Antibody variants against the sulfur oxidation protein SoxY

The target was SoxY from Pseudomonadota: MKISRPTLDEAINSFTSGASVREGRVKFEISPLVENGNAVPVSVEVESPMTATDHVKRIALFNERNPQADVVVFYLGPRSGRARVSTRIRLAASQTVVALAETSDGAFWSARAKVIVTLAACIEDISQQ

The starting antibody Fv was: VH: QVQLQESGPGLVKPSETLSLTCTVSGFSLSNRTWHWVRQAPGKGLEWLGVIGSSGKTYYNTPFTSRLTISVDTSKNQFSLKLSSVTAADTAVYYCARLSVDEPPHWGQGTLVTVSS VL: EIVLTQSPDFQSVTPKEKVTITCRASQSVSSELHWYQQKPDQSPKLLIKHASTLESGIPSRFSGSGSGTDFTLTINSLEAEDAATYYCQQHEEVPYTFGQGTKLEIK

The two are predicted to dock like this:
Amino acid sequence: MKISRPTLDEAINSFTSGASVREGRVKFEISPLVENGNAVPVSVEVESPMTATDHVKRIALFNERNPQADVVVFYLGPRSGRARVSTRIRLAASQTVVALAETSDGAFWSARAKVIVTLAACIEDISQQ
Amino acid sequence: QVQLQESGPGLVKPSETLSLTCTVSGFSLSNRTWHWVRQAPGKGLEWLGVIGSSGKTYYNTPFTSRLTISVDTSKNQFSLKLSSVTAADTAVYYCARLSVDEPPHWGQGTLVTVSS
Amino acid sequence: EIVLTQSPDFQSVTPKEKVTITCRASQSVSSELHWYQQKPDQSPKLLIKHASTLESGIPSRFSGSGSGTDFTLTINSLEAEDAATYYCQQHEEVPYTFGQGTKLEIK
Repeated sequence: MKISRPTLDEAINSFTSGASVREGRVKFEISPLVENGNAVPVSVEVESPMTATDHVKRIALFNERNPQADVVVFYLGPRSGRARVSTRIRLAASQTVVALAETSDGAFWSARAKVIVTLAACIEDISQQ
Repeated sequence: QVQLQESGPGLVKPSETLSLTCTVSGFSLSNRTWHWVRQAPGKGLEWLGVIGSSGKTYYNTPFTSRLTISVDTSKNQFSLKLSSVTAADTAVYYCARLSVDEPPHWGQGTLVTVSS
Repeated sequence: EIVLTQSPDFQSVTPKEKVTITCRASQSVSSELHWYQQKPDQSPKLLIKHASTLESGIPSRFSGSGSGTDFTLTINSLEAEDAATYYCQQHEEVPYTFGQGTKLEIK
């Protein structure tokens, strides 16, 4: 039995358990052209009041072509104040990256970006088993 | 509707600098890459280089010493300079938005002739 | 850099016939290959993206196939308006590269 990396859409669908994903509410900041894939700055901010009844629960980043489809998941609550995360990610090749937000009502919101990488990150493929 | 339009001199003397500007309308330069491609008369397409809205660039290997691509986000323009031109640089020059996630948009192209 | 070699360089074709154009990459580009059509004095026009996906507004007689290093553009029933030069282009890595072109003419 051969096991392959899920596609970007398959990974997102698995994460959302098949729920629809809408564009909007997500501000995804990532440079469209980077020289070094080993440390790519990203920032994700989601339009939300961040109240007990209306807030962001999760922010996730997905990639198209790294050995693993998902990169990182952040968990938030109404006391987080602001639905914003900043991090650095590794990109193994030029690819599409998706920022995904789950809101407290169970809805999913996304933004995507294509990044050209001139020096790819060296990432160990741990998804092969 | 996204439009890209090349502008600049159509005639450049040998050893001088070829300079072109691409004006983008209907779309912001932010968060995208912007490309220059040329085509010598009767020949194929040749990719020259790319710039991101932050100003980072990558140039095709034969052009790394002569090519400068720049961006002016306040004017929604990006530009090409190619120094020390020869007759071999005579071509139609295209600016383009080339992205796998969106339909590509090409300028109409502008012929630049290098001649005494 | 990734070299793309198209075949044939030139083909004279009767309308309604099937036309096949190939593109071979010097190393794998996975599915990151586009097909463009260019008519005289016009900008290139995208036909097929990601090896096999038909661009919106392109007639269904056009199709693409392949992955890795070997790619094919097919025109199932040639129309007179399809006389043009066709280019493959890889976007797997910079520098982006194009095939040398295939010129189709109507007999």

The site combined strand residues of SoxY (F28 to I30, T96 and R112 to K114) with loop residues (S31 to L33, E64, R65, S94, I116 and T118). At the start, VH T33, VH V50, VH Y58 and VL V94 covered a largely nonpolar patch formed by P32, L33, I116 and T118. VH D101 hydrogen-bonded to T96, VL E92 made a salt bridge with R65, and VL E32 sat near the like charge of E64.

Antibody residues are marked VH or VL and numbered sequentially along each chain; unmarked residues belong to SoxY. All structures and changes in binding came from computer prediction, and none was measured. Each design was built on and compared with the reference, the best design up to that point.

1. VH S54E replaced a CDR-H2 serine that only grazed S31. Predicted affinity rose, and this design became the reference. The glutamate lay against S31 and hydrogen-bonded to it, probably because the longer side chain brought a good acceptor within reach.

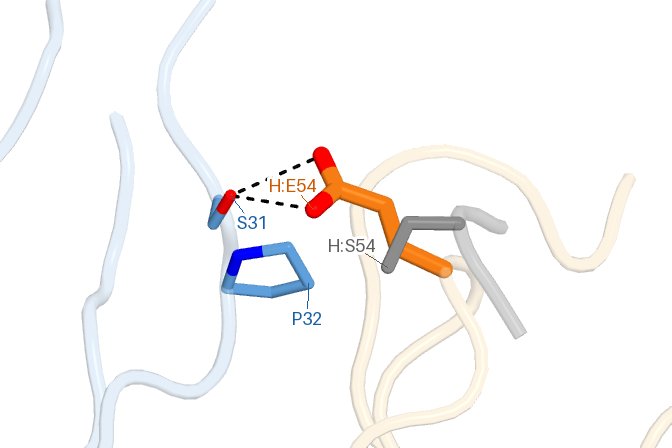
VH S54E beside S31 and P32, with the old side chain in gray, the new one in orange and target residues in blue. Dashes in these pictures mark polar contacts in a single prediction; the text counts only contacts that most of the models share.

2. VH R32I, VH I51M and VH K56W came together. The arginine had lightly touched P32, the isoleucine had brushed L33, and the lysine had rested against L33. Predicted affinity fell sharply. The variant could not be placed reliably on SoxY, so no contact or single mutation could be blamed.

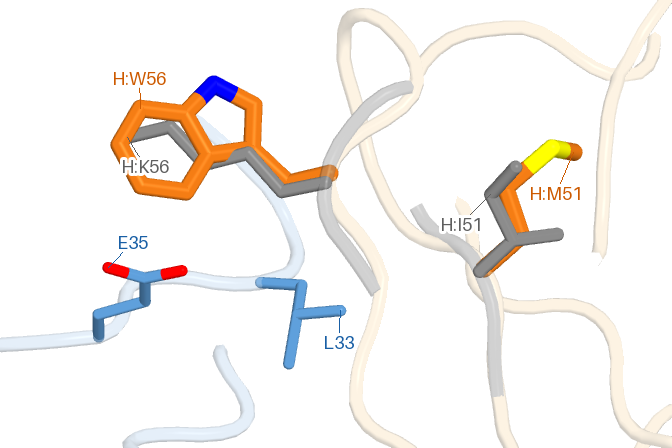
VH K56W and VH I51M near L33 and E35, with the variant laid onto the reference pose.

3. VH R32F and VL Y96M changed residues in marginal contact with P32 and I116, respectively. The pair decreased predicted affinity. Both new side chains kept those faint contacts, so the interface offered no clear explanation.

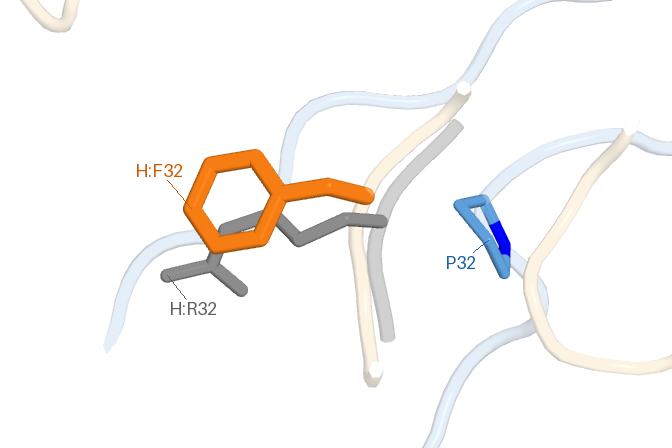
VH R32F next to P32.

4. VH D101S removed a CDR-H3 charge that, in the current reference, only skimmed T96 and K114. Predicted affinity stayed about level, and the mutation was not kept. The serine hydrogen-bonded to T96 and leaned on K114, gains perhaps offset by losing an acid near that lysine.

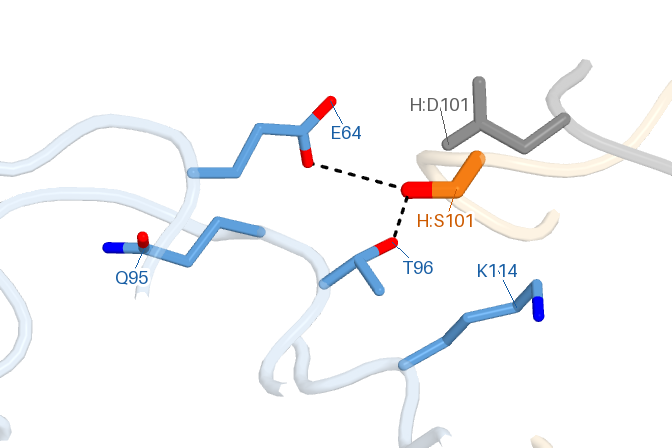
VH D101S among E64, Q95, T96 and K114, with the old binder laid onto the new pose.

5. VL S30Y and VL E93L altered a CDR-L1 serine at the fringe of R65 and a CDR-L3 glutamate with no lasting target contact. A large increase in predicted affinity made this the reference. The tyrosine still only grazed R65, and the leucine found no steady partner. Elsewhere, VH R32 settled against K114, and VH V100 against S94 and Q95. The benefit may have been indirect, and neither mutation was tested alone.

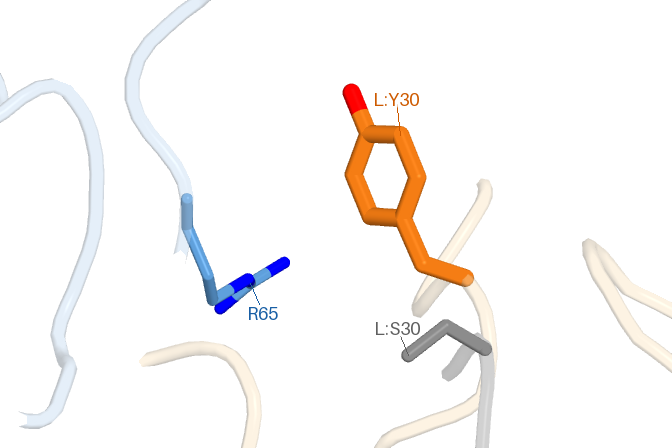
VL S30Y next to R65.

6. VH E54Y put an aromatic ring in place of the glutamate bonded to S31. Predicted affinity fell steeply. The tyrosine still lay against S31 but made no hydrogen bond to it. Together with the original serine's weaker showing, this suggested that the bond mattered more than contact alone.

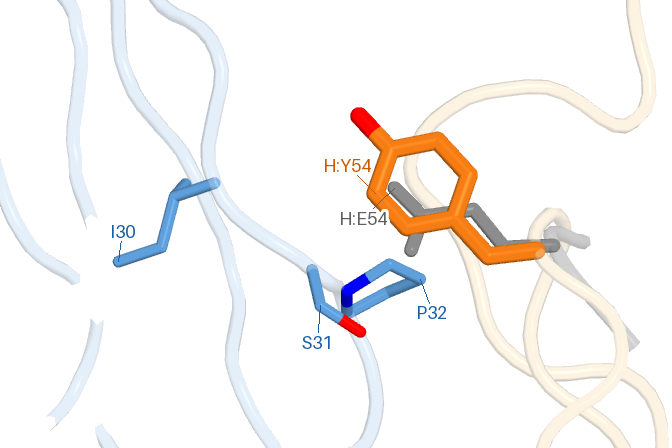
VH E54Y beside I30, S31 and P32.

7. VH R32Y, VH E54G and VL Y96W replaced the arginine lying against K114, the glutamate bonded to S31 and a tyrosine just reaching I116. The result was a large decrease in predicted affinity. The tryptophan pressed against I116, but VH Y32 merely brushed P32 and the glycine had no stable contact. Losing the S31 bond was a plausible contributor, though not isolated here.

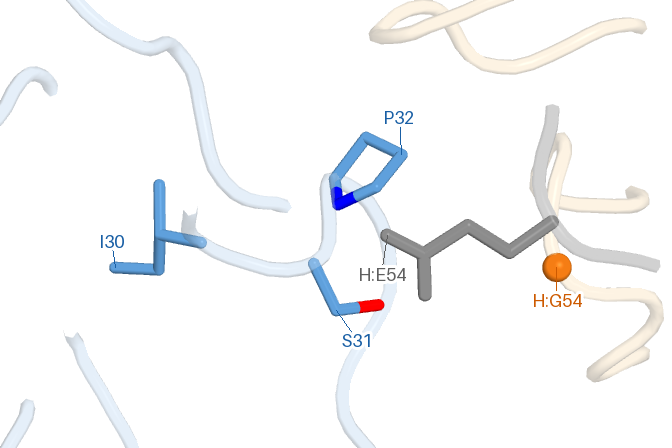
VH E54G beside I30, S31 and P32.

8. VH R32Y was next paired with VH G52E, changing the arginine on K114 and a glycine in light contact with P32 and L33. Predicted affinity fell far below the reference, and no dependable pose emerged. A glutamate may have fitted poorly beside these nonpolar residues, but the arginine's removal could also have mattered.

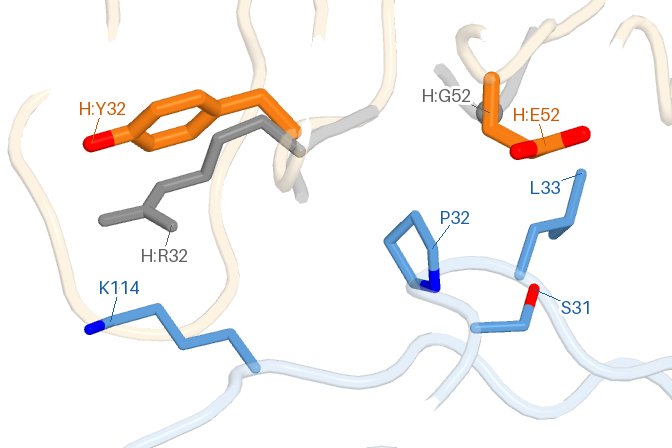
VH G52E and VH R32Y with S31, P32, L33 and K114.

9. VH S99W, VL Y30S and VL H91D changed a CDR-H3 serine that grazed K114, the tyrosine near R65 and a CDR-L3 histidine without a steady target partner. Predicted affinity increased, and all three were carried forward. The tryptophan spread across T96, R112, A113 and K114, while the aspartate formed a salt bridge with K114. VH N31 and VH R32 hydrogen-bonded to the backbones of I30 and R112, respectively, and the backbone of VH D101 bonded to R112. Some packing was lost, including VH R32 on K114 and VH V50 on L33. Covering the strands and pairing the lysine's charge probably outweighed those losses.

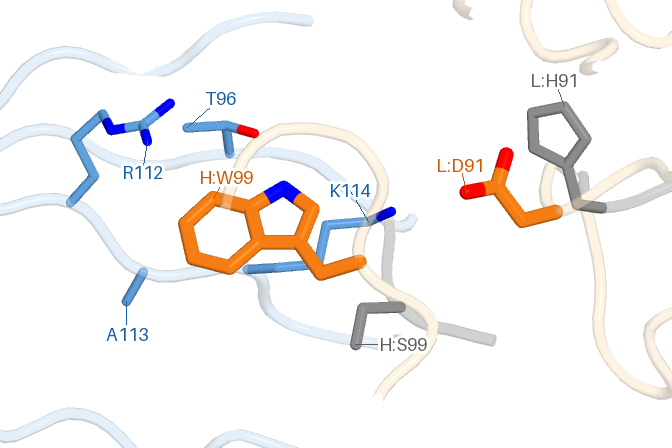
VH S99W and VL H91D with T96, R112, A113 and K114.

10. VH T33E and VL E92Y replaced the threonine nestled against P32 and I116 and the glutamate paired with R65. Predicted affinity decreased greatly. VH E33 lay against K114 and I116, while the tyrosine only skimmed R65 and S94. The R65 salt bridge and the CDR-H1 bonds to the target backbone disappeared, and either loss could have contributed.

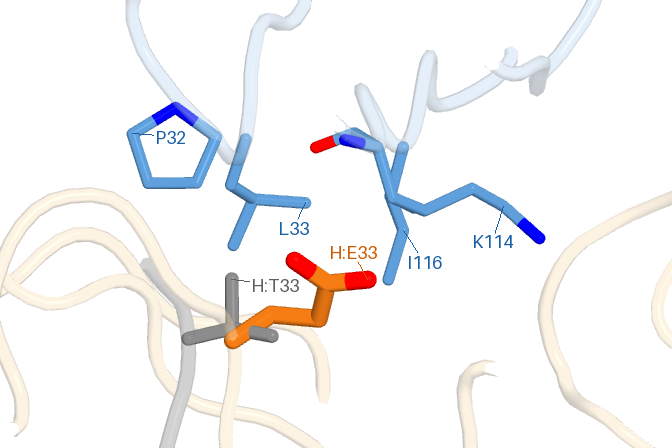
VH T33E among P32, L33, K114 and I116.

11. VH R32H, VH K56W and VH W99Q changed the arginine bonded to the R112 backbone, the lysine on L33 and the tryptophan covering the strands. A steep fall in predicted affinity followed. VH W56 kept contact with L33, but the glutamine rested only on K114 and the histidine just reached P32. Hydrogen bonds to I30 and R112 vanished too, pointing to a poorer fit along the strands.

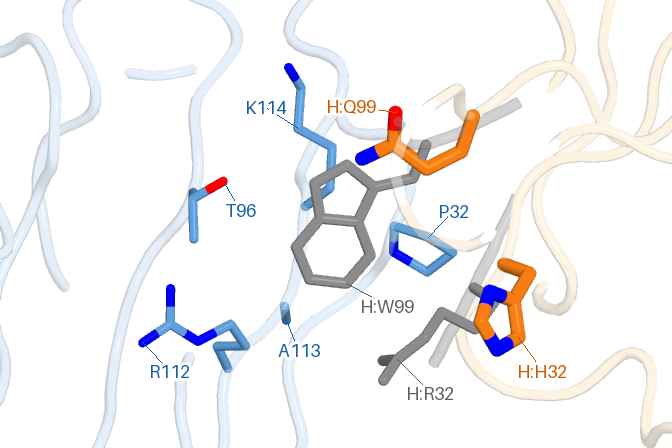
VH W99Q and VH R32H with P32, T96, R112, A113 and K114.

12. VH I51L, VH S53P and VH E102R altered residues that lightly touched L33, P32 and R112, respectively. Together they sharply decreased predicted affinity. The leucine remained peripheral, the proline sat against P32, and the arginine made a salt bridge with E23. These gains apparently could not repay the hydrogen bonds lost by VH N31, VH R32 and VH E54.

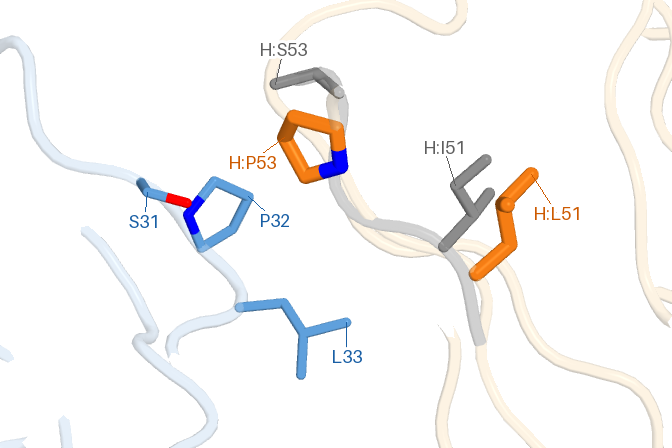
VH S53P and VH I51L beside S31, P32 and L33.

13. VH W99S, made alone, removed the ring lying across T96 and R112 to K114. Predicted affinity fell by a wide margin. The serine scarcely reached K114, and the hydrogen bonds to I30 and R112 were lost. This isolated the tryptophan's importance in the reference and suggested that it also held neighboring residues in position to bond.

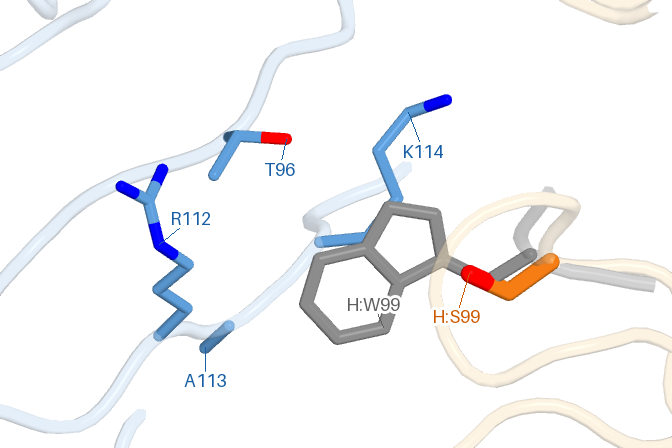
VH W99S with T96, R112, A113 and K114.

14. VH S30K added a positive charge at a CDR-H1 position with no regular target contact. Predicted affinity was essentially unchanged, and the reference stood. The lysine found no partner either, as would be expected outside the interface.

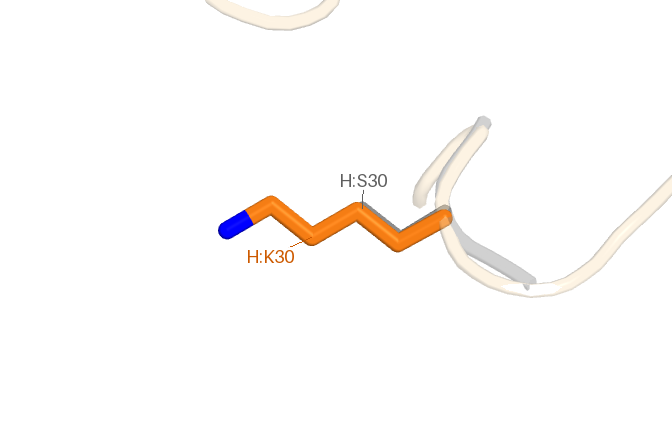
VH S30K, with no target residue close enough to draw.

15. VH G52V and VH E54N enlarged the glycine bordering P32 and L33 and shortened the side chain bonded to S31. There was a large fall in predicted affinity. The valine lay against P32 and L33, but the asparagine hardly met S31. The CDR-H1 bonds to the target backbone and the VH K56 contact with L33 were also lost. Shorter reach, crowding by the valine or both may have been responsible.

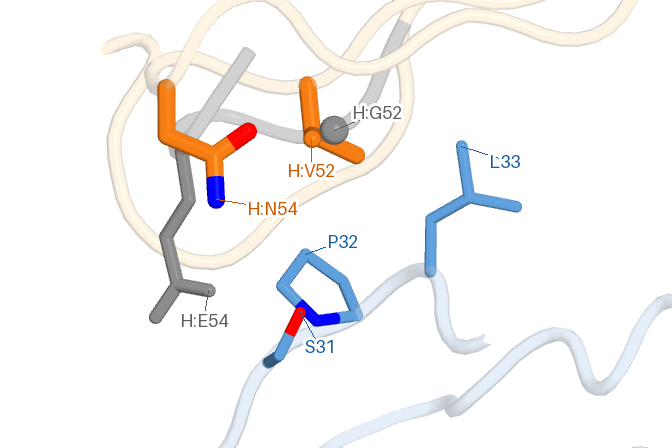
VH G52V and VH E54N beside S31, P32 and L33.

16. VH N31Y replaced the asparagine bonded to the I30 backbone. Predicted affinity held roughly steady, so the reference was retained. The tyrosine rested on E29, perhaps making up for the hydrogen bond with packing.

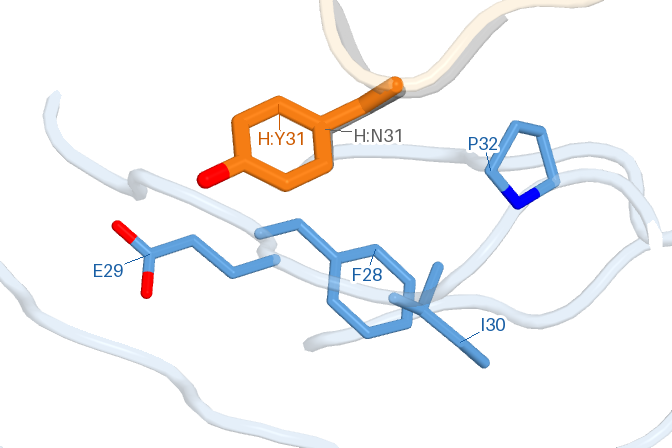
VH N31Y with F28, E29, I30 and P32.

Design 9 ranked best overall, with predicted affinity far above the start and a confidently modelled interface. It differed from the start by VH S54E, VH S99W, VL H91D and VL E93L.

Its sequence was: VH: QVQLQESGPGLVKPSETLSLTCTVSGFSLSNRTWHWVRQAPGKGLEWLGVIGSEGKTYYNTPFTSRLTISVDTSKNQFSLKLSSVTAADTAVYYCARLWVDEPPHWGQGTLVTVSS VL: EIVLTQSPDFQSVTPKEKVTITCRASQSVSSELHWYQQKPDQSPKLLIKHASTLESGIPSRFSGSGSGTDFTLTINSLEAEDAATYYCQQDELVPYTFGQGTKLEIK

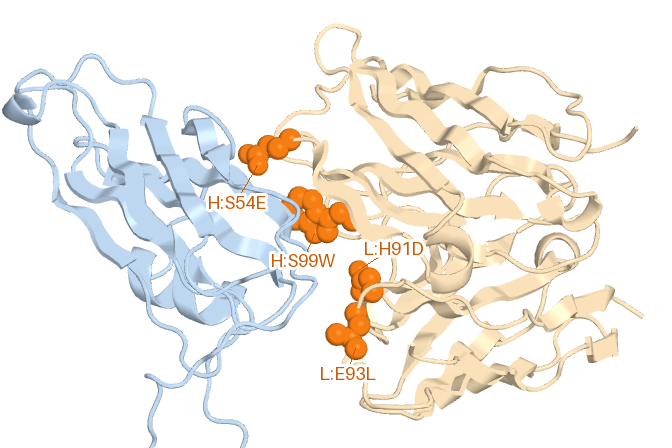
The final complex, with SoxY in pale blue, the antibody in pale orange and the side chains that differ from the start as orange spheres.

Against this face of SoxY, the predictions most clearly favored a broad tryptophan at VH 99, covering T96 and R112 to K114, and a glutamate at VH 54, able to hydrogen-bond to S31. Single mutations supported both. The best model also had acids at VL 91 and VL 92 opposite K114 and R65, an arginine at VH 32 bonded to the R112 backbone, and a leucine at VL 93, though these were only tested in combinations. VH T33, VH K56, VH Y58 and VL V94 supplied packing over P32, L33, I116 and T118.

The predictions tolerated the single mutations tried at VH 30, VH 31 and VH 101. They disfavored shrinking VH W99 or replacing VH E54, as well as every combination that removed VH R32 or enlarged VH G52. New local contacts did not rescue the designs that lost their hydrogen bonds to S31 or the R112 backbone.